# Reading the interface between a minibinder and maltose O-acetyltransferase

The target is maltose O-acetyltransferase from Lactobacillus, an enzyme that transfers an acetyl group from acetyl-CoA to maltose. The site considered here consists mostly of helices and loops, where aromatic and aliphatic side chains lie among charged ones.

Target sequence: MDELEKMRSGDFYQLTAPEVEHYQEAGIIWNDELRQGNNLDRPAQLLRLKMHLSALGDQASFGTSFSCLNGPNIYIGHHFLAAGGLTIEDAGDVHIGDYVTMGPSCLITTIAHPRSTRQRRQRLAQAKGVEIGNDVCLGAGVTVLAGVKIGDNVVVEAGAVVAQDLPANGVFAGIPAGKSLIWPMIADKCQLVV

The starting binder has 93 residues: SAYEIIKRKIKEMKAGKKLSNEEEIKELGDKLFNPKKVDKSKEFFKDLGKEEDLRDVLIFTAKLGIAYGNFGGDPEKTKEVVERLVKRLIEDS

Computed backbone of the complex, before any changes:
């Protein structure tokens, strides 16, 4: 079985398989070029990203220092705004909706490591896709872990680690991210700030 | 024919579809990026440019180069071609 097919399907795949090693080496090469071009003006940066990502909607802004593992597994909707330093480890698919805002230095990963020492010694890995809905705001330094689904109209406060799905219409904070105890959970307050 | 496949793929690209067919990627990539198999016909590119927006052709060719490098092509060599295309697109904008 093609190990790249296993990676795309979310099955355990062999990191040392030749086709996986080739795919990852190509990703390093492409990511290095993207990183070197991040200091260009925004139209040039967006042009490079439109070619590298599988989908990128209108009115996007990434700031500086965007990087990704592969690129073609990333789908981003319209009116995406990242303040810079965004990293997306897209071994699995990453889907981001419309009107999503990210503060500086956010990380999204789809890479999961086996809990079994036997599987880790065998160099097995697993990719679990990430889904982020519409009208989501991620604060500075937020990390989204593999397999997480974030609903629409969610605010994740700075520094949080999203380790599980977040339902729509809420404000979440902490490590792991949960309903904010410091700020009221409200869709209404998010709309008032807009 | 390669013409018809590329024209269809450009339409799919504009509709947001991912290049995912490894056999098509290898076949098209060989024609554009493999020195031993590349189609050097000026008429091939001239005709394609007349029927499609040149900018869309350059964007598609870059996306194809990235996919080709990922799926068994030589990413260093395709990187060189892709960077030339990016520079062309920036200068033409």

All structures and binding effects described here are computed predictions, and none is an experimental observation.

The binder meets the target mainly through its helices 4 and 5. Each trial makes one or more mutations in the parent sequence, meaning the best binder up to that point.

## Helices 4 and 5 and the surface around the target's Trp30

Ile90, late in binder helix 5, rests against the target's Ala44. What does Ile90→Glu do? The variant ranks lower, so Ile90 stays. It has no reliably predicted bound arrangement, but a charged carboxylate is plausibly a poor partner for alanine's methyl group.

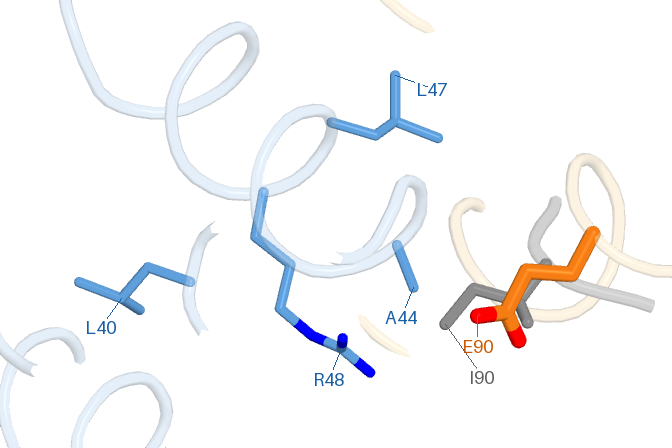
Ile90→Glu, with the old side chain in gray, the new one in orange, and target residues Leu40, Ala44, Leu47 and Arg48 in blue. Only one of the repeated predictions is pictured each time, with dashes for its possible hydrogen bonds; the text counts only contacts that most of the models share.

Gly69, in binder helix 4, makes a backbone hydrogen bond to the target's His22. How does Gly69→Ser fare? It outperforms the parent sequence by a wide margin in silico and takes its place.

Ser69 keeps the backbone bond and adds a hydrogen bond to the target's Trp30. Elsewhere, binder Ile66 reaches target Pro72, binder Asn70 bonds to the target's own Asn70, and binder Lys79 bonds to the backbone of target Ile29. In exchange, binder Glu22 loses its salt bridge to target Arg8, and binder Phe71 stops packing against target Leu4 and Tyr23. The small hydroxyl probably gives the tryptophan a polar partner and helps seat the helix.

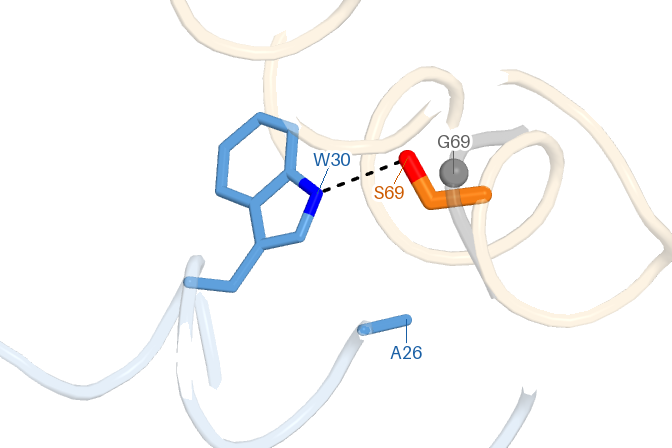
Gly69→Ser beside the target's Ala26 and Trp30.

Binder Ser69 now bonds to the target's His22 and Trp30, binder Asn70 contacts the target's Tyr23 and Asn70, and Val82 in helix 5 leans on target Trp30. What follows from Ser69→Val, Asn70→Trp and Val82→Leu together? The predicted effect is strongly negative, and none is kept. No dependable complex emerges. Lost side-chain hydrogen bonds and added bulk could both contribute.

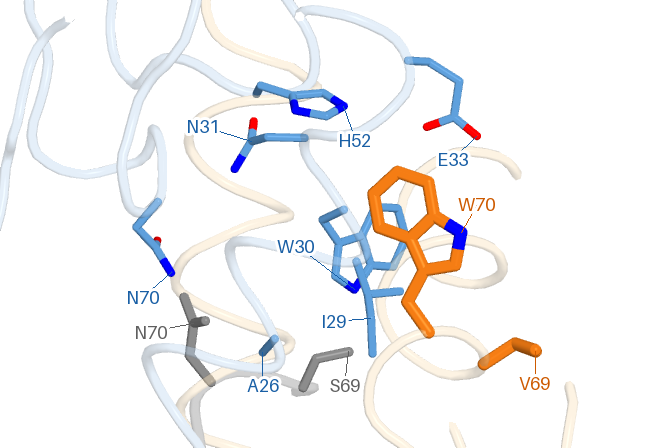
Asn70→Trp and Ser69→Val, overlaid on the parent's pose, near the target's Ala26, Trp30, His52 and Asn70.

Glu22 in binder helix 2 lies near the like-charged target Asp2, Arg55 in helix 4 grazes target Leu47 and Lys50, and Glu76 in helix 5 lies against target Ile29. Where do Glu22→Val, Arg55→Tyr and Glu76→Asp leave the design? It underperforms in silico, and the parent sequence stands.

Tyr55 settles on target Leu47, which binder Ile59 lets go, while Val22 and Asp76 only brush target Arg8 and Ile29, respectively. Binder Ser20 gains a backbone bond to target Arg8, and binder Phe71 meets target Leu4 and Arg8. These gains may not repay the packing lost at binder positions 59 and 76.

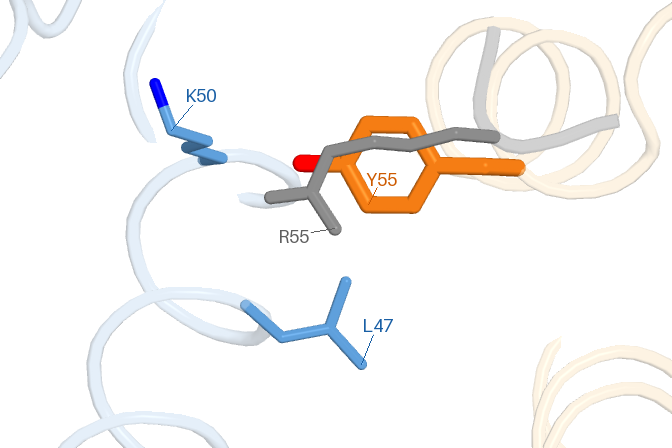
Arg55→Tyr with the target's Leu47 and Lys50.

Along binder helix 4, Ala62 touches target Met51, Gly65 skims target Trp30, and Ile66 nestles among target Trp30, His52 and Pro72. What happens with Ala62→Phe, Gly65→Ile and Ile66→Val? The combination is predicted to be very damaging and is dropped. Its placement on the target is uncertain, but two large side chains replacing tiny ones may hold the helix away.

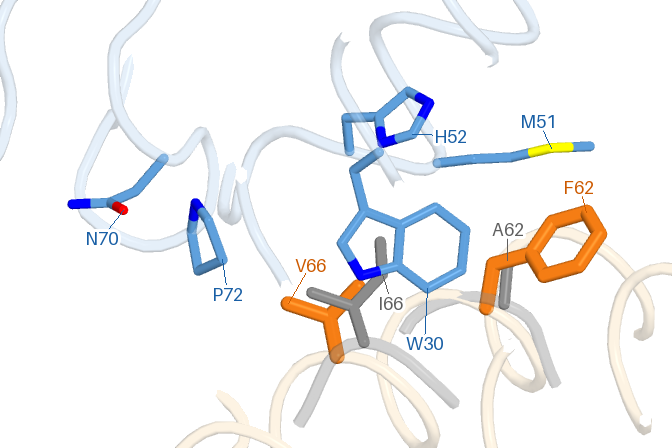
Ile66→Val and Ala62→Phe among the target's Trp30, Met51, His52 and Pro72.

## The binder's Lys18 loop and the start of helix 5

Lys18, in a binder loop, lies against the target's Pro72, hydrogen bonds to its Asn73 and forms a salt bridge with its Asp93. How does Lys18→Ser compare? It ranks far lower, so lysine remains. Ser18 makes no lasting contact with the target, presumably because it lacks both the reach and the positive charge that this acidic, polar spot suits.

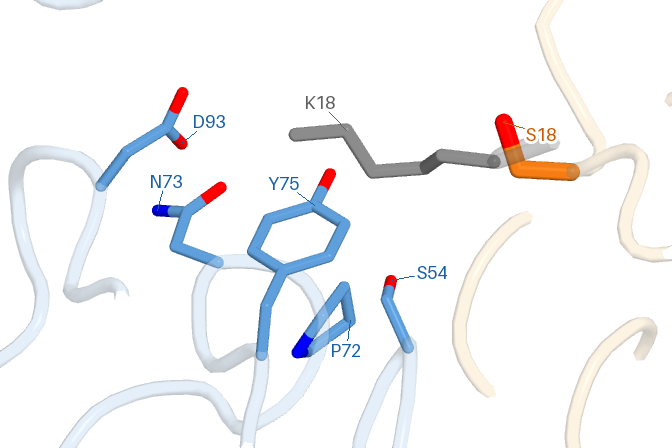
Lys18→Ser with the target's Pro72, Asn73 and Asp93.

Glu76, early in binder helix 5, contacts the target's Ile29. What comes of reversing its charge with Glu76→Arg? The variant underperforms badly in silico and is set aside. Its binding geometry is unresolved, and the old contact with an uncharged isoleucine does not explain so large an effect.

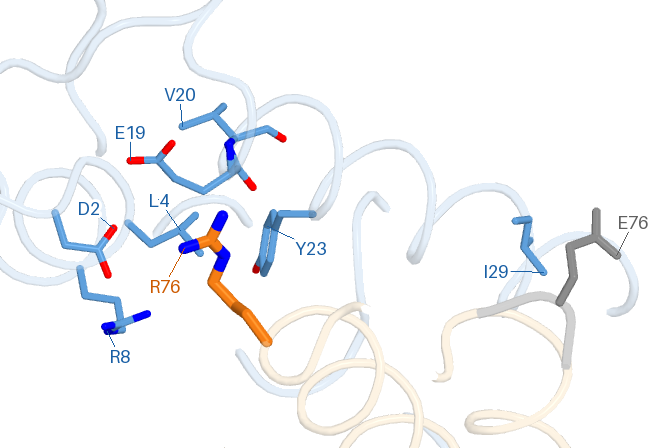
Glu76→Arg, overlaid on the parent's pose, with target residues including Arg8, Tyr23 and Ile29.

## Helix 4, from the target's Met51 to its Tyr23

Binder Ala62 sits against the target's Met51. Does Ala62→Ser make a difference? It is predicted to be tolerated, ranking about level with the parent sequence, which keeps alanine. Ser62 preserves the packing and bonds to the backbone of target Met51, while binder Lys63 loses its bond to the backbone of target Lys50. Serine seems small enough to fit, and the traded bonds may cancel.

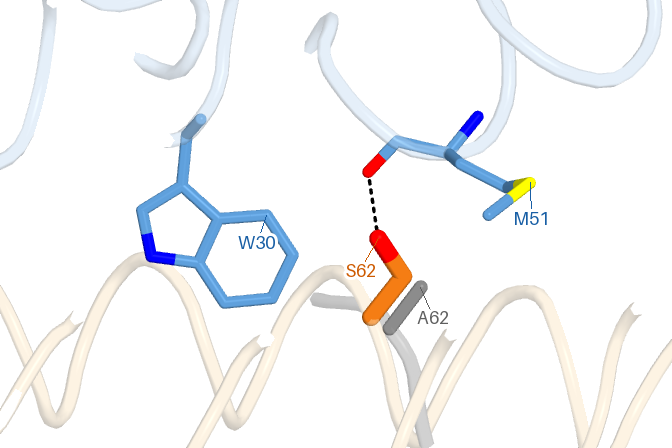
Ala62→Ser beside the target's Trp30 and Met51.

On the same helix, Lys63 touches target Met51 and bonds to the backbone of target Lys50 and Leu53. Binder Arg55 lightly meets target Leu47 and Lys50, and binder Ser69 bonds to target His22 and Trp30. What if all three turn hydrophobic, through Arg55→Ile, Lys63→Val and Ser69→Ile? The design ranks much lower and is not retained. No trustworthy pose is predicted, possibly because these side chains cannot supply the hydrogen bonds of lysine and serine.

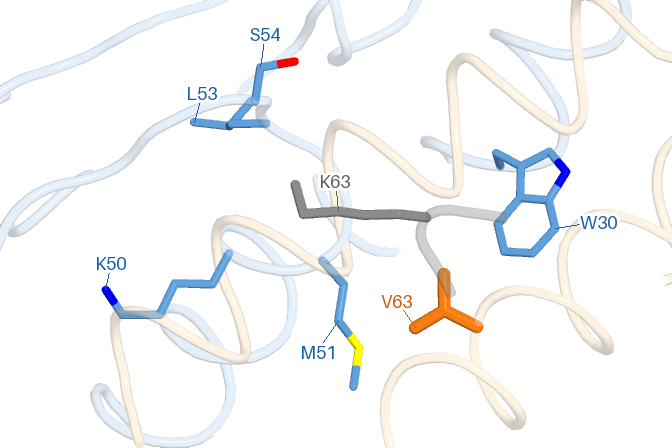
Lys63→Val, overlaid on the parent's pose, near the target's Lys50, Met51 and Leu53.

Binder Asn70, near the end of helix 4, rests on the target's Tyr23 and bonds to the target's Asn70. What is the effect of Asn70→Ile alone? It is predicted to be severely damaging, so asparagine stays. The new contacts cannot be assigned with confidence. Since isoleucine is broadly similar in size, the missing polar amide is a likely cause.

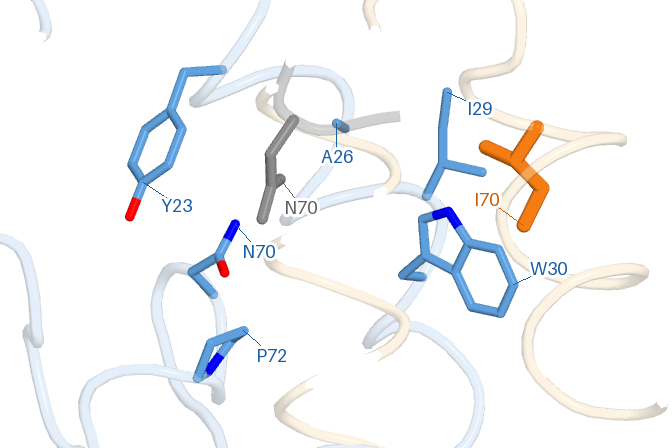
Asn70→Ile, overlaid on the parent's pose, with the target's Tyr23, Trp30 and Asn70.

## The rim, by the target's Lys50, Arg48 and Arg8

Asp53, in a binder loop, has no stable target partner. Binder Arg55 just reaches target Leu47 and Lys50, and Glu83 in helix 5 forms a salt bridge with target Arg48. How do three charge reversals, Asp53→Lys, Arg55→Glu and Glu83→Arg, play out? The predicted effect is positive, and all three enter the parent sequence.

Glu55 packs against target Leu47 and pairs with target Lys50. Lys53 remains unengaged, Arg83 gives up the salt bridge and only grazes target Glu33, and binder Lys79 gains contact with that glutamate. Placing a negative charge opposite the target's lysine is a plausible source of the gain, though no mutation here is tested alone.

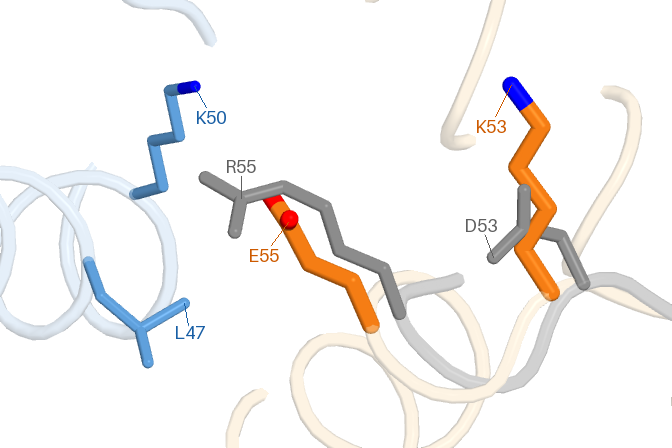
Arg55→Glu and Asp53→Lys with the target's Leu47 and Lys50.

Phe71, at the end of binder helix 4, now makes only glancing contact with the target's Arg8. What does Phe71→Ala bring? This variant ranks higher and becomes the parent sequence. Ala71 has no persistent target contact, but binder Thr78 now packs against target Trp30. Removing a little-used ring may let the helices settle better, although the contacts offer only indirect support.

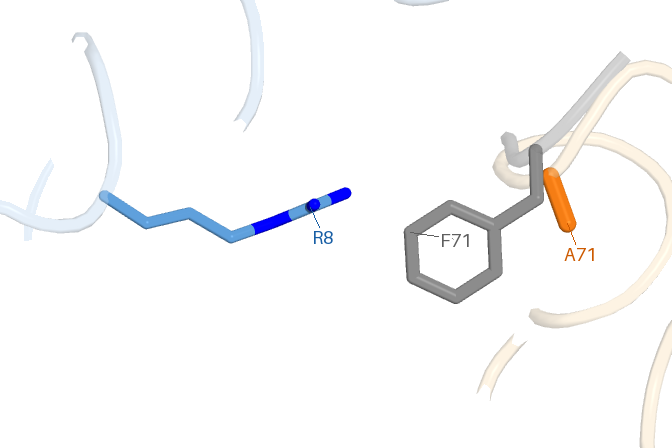
Phe71→Ala near the target's Arg8.

## Across the helical face and its neighbouring loops

In binder helix 4, Glu55 engages target Leu47 and Lys50, Ala62 and Lys63 touch target Met51, and Lys63 also bonds to the target's backbone. How does the design respond to Glu55→Pro, Ala62→Pro and Lys63→Glu? It underperforms heavily in silico, leaving the parent sequence unchanged. There is no reliable complex to inspect, but prolines tend to disrupt helices, and glutamate cannot donate hydrogen bonds to backbone carbonyls as lysine does.

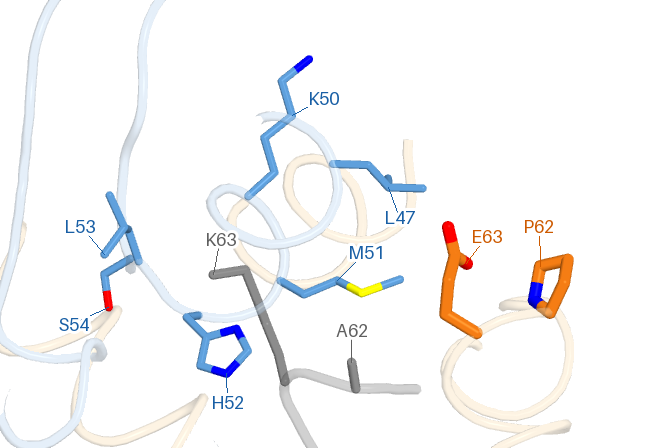
Lys63→Glu and Ala62→Pro, overlaid on the parent's pose, by the target's Lys50, Met51 and Leu53.

Binder Ile66 contacts target Trp30, His52 and Pro72. Gly73, in the following loop, makes a backbone bond to target His22, and Pro75 in helix 5 covers target Ala26 and Ile29. What about Ile66→Phe, Gly73→Thr and Pro75→Met? Together they rank far lower and are discarded. The binder's position is left uncertain. Replacing glycine and proline may distort the turn between the helices, though the larger residue at 66 could also matter.

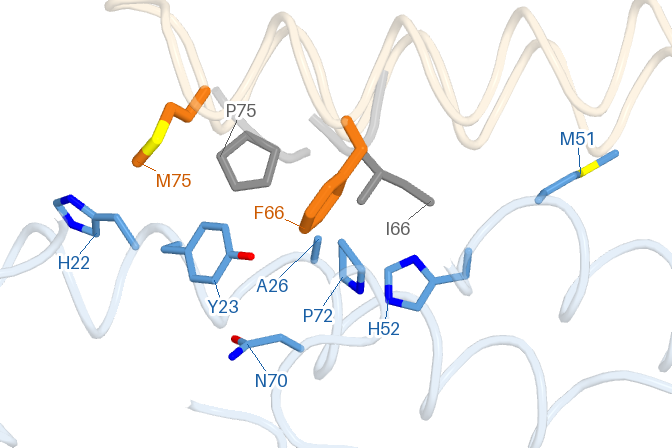
Ile66→Phe and Pro75→Met with the target's His22, Ala26, His52 and Pro72.

Binder loop residue Lys17 brushes target Ser54 and Tyr75, while binder Ile66 still meets target Trp30, His52 and Pro72, and binder Asn70 meets target Tyr23 and Asn70. Where does a variant with Lys17→Arg, Ile66→Phe and Asn70→Ile rank? Far lower than the parent sequence, which is kept.

Arg17 finds no regular partner. Phe66 retains the old contacts and adds target Ala26 and Gly27, while Ile70 stays on target Tyr23 without the hydrogen bond. Binder Pro75 gains a backbone bond to target Trp30 and binder Val86 meets target Met51, but binder Lys63 loses its bond to target Lys50. Extra packing apparently fails to offset the lost polar contacts, in keeping with the result for Asn70→Ile alone.

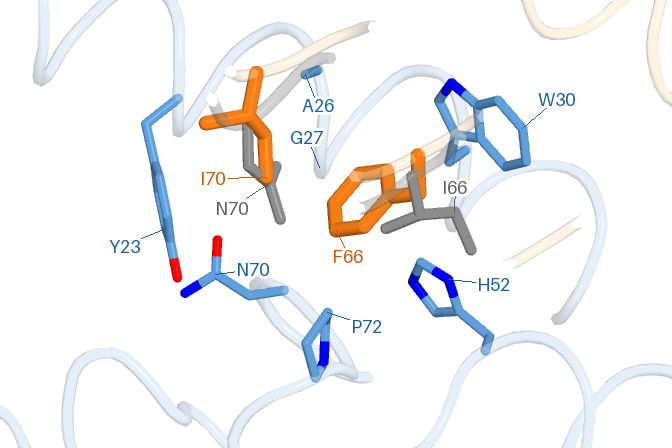
Ile66→Phe and Asn70→Ile among the target's Tyr23, Ala26, Gly27, Trp30 and Asn70.

Lys79, in binder helix 5, lies along target Ile29 and Trp30 and bonds to the former's backbone. Binder Glu55 meets target Leu47 and Lys50, and binder Lys17 skims target Ser54 and Tyr75. What results from Lys17→Leu, Glu55→Tyr and Lys79→Gln? The predicted effect is sharply negative, and none carries forward. The new contacts are uncertain, but tyrosine cannot keep the salt bridge, and glutamine may cover less surface than lysine.

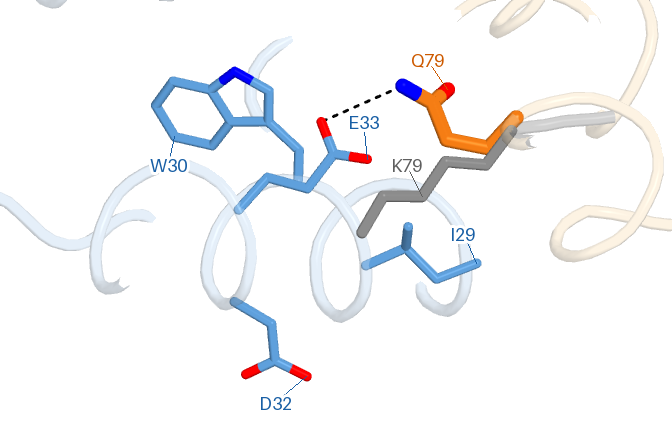
Lys79→Gln beside the target's Ile29, Trp30, Asp32 and Glu33.

Binder Lys18 engages target Pro72, Asn73 and Asp93, binder Ile66 sits among target Trp30, His52 and Pro72, and binder loop residue Gly72 just reaches target His22. What do Lys18→Gln, Ile66→Ser and Gly72→Leu do? They are predicted to be highly damaging as a set and are not adopted. No convincing bound arrangement appears. Losing both a salt bridge and central hydrophobic packing could account for this, and leucine might strain the loop.

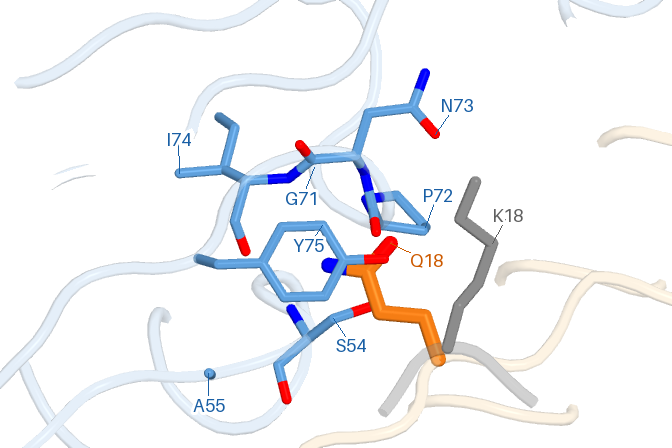
Lys18→Gln, overlaid on the parent's pose, near the target's Ser54, Pro72, Asn73 and Tyr75.

## The whole interface

The best design overall carries Asp53→Lys, Arg55→Glu, Gly69→Ser, Phe71→Ala and Glu83→Arg. It ranks far higher than the starting binder, and its interface is predicted with confidence.

Its sequence is: SAYEIIKRKIKEMKAGKKLSNEEEIKELGDKLFNPKKVDKSKEFFKDLGKEEKLEDVLIFTAKLGIAYSNAGGDPEKTKEVVRRLVKRLIEDS

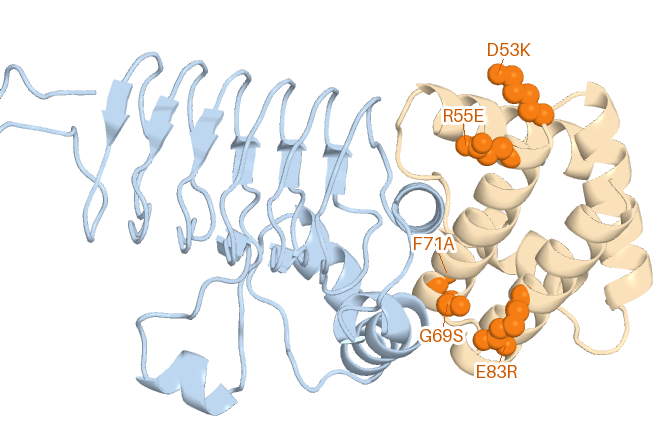
The final complex, with the target in pale blue, the binder in pale orange, and side chains that differ from the start as orange spheres.

The predictions favor a binder that surrounds the target's Trp30 with close packing, here from Ile66, Thr78, Lys79 and Val82, and offers it a small hydrogen-bonding side chain at position 69. Single mutations give the clearest support to three polar binder residues: Ser69, Asn70 with its amide facing the target's Asn70, and the long, positive Lys18 reaching the target's Asp93. They also favor glutamate over arginine at 76, isoleucine over glutamate at 90, and alanine over phenylalanine at 71, while alanine and serine both suit 62.

Combined mutations suggest, less directly, an acidic residue at binder position 55 opposite the target's Lys50, a lysine at 63 to bond with the target's backbone, and an intact turn containing Gly73 and Pro75. The predictions disfavor prolines within helix 4, bulky side chains at its close-fitting positions 62, 65 and 69, and hydrophobic replacements for side chains that hydrogen bond to the target.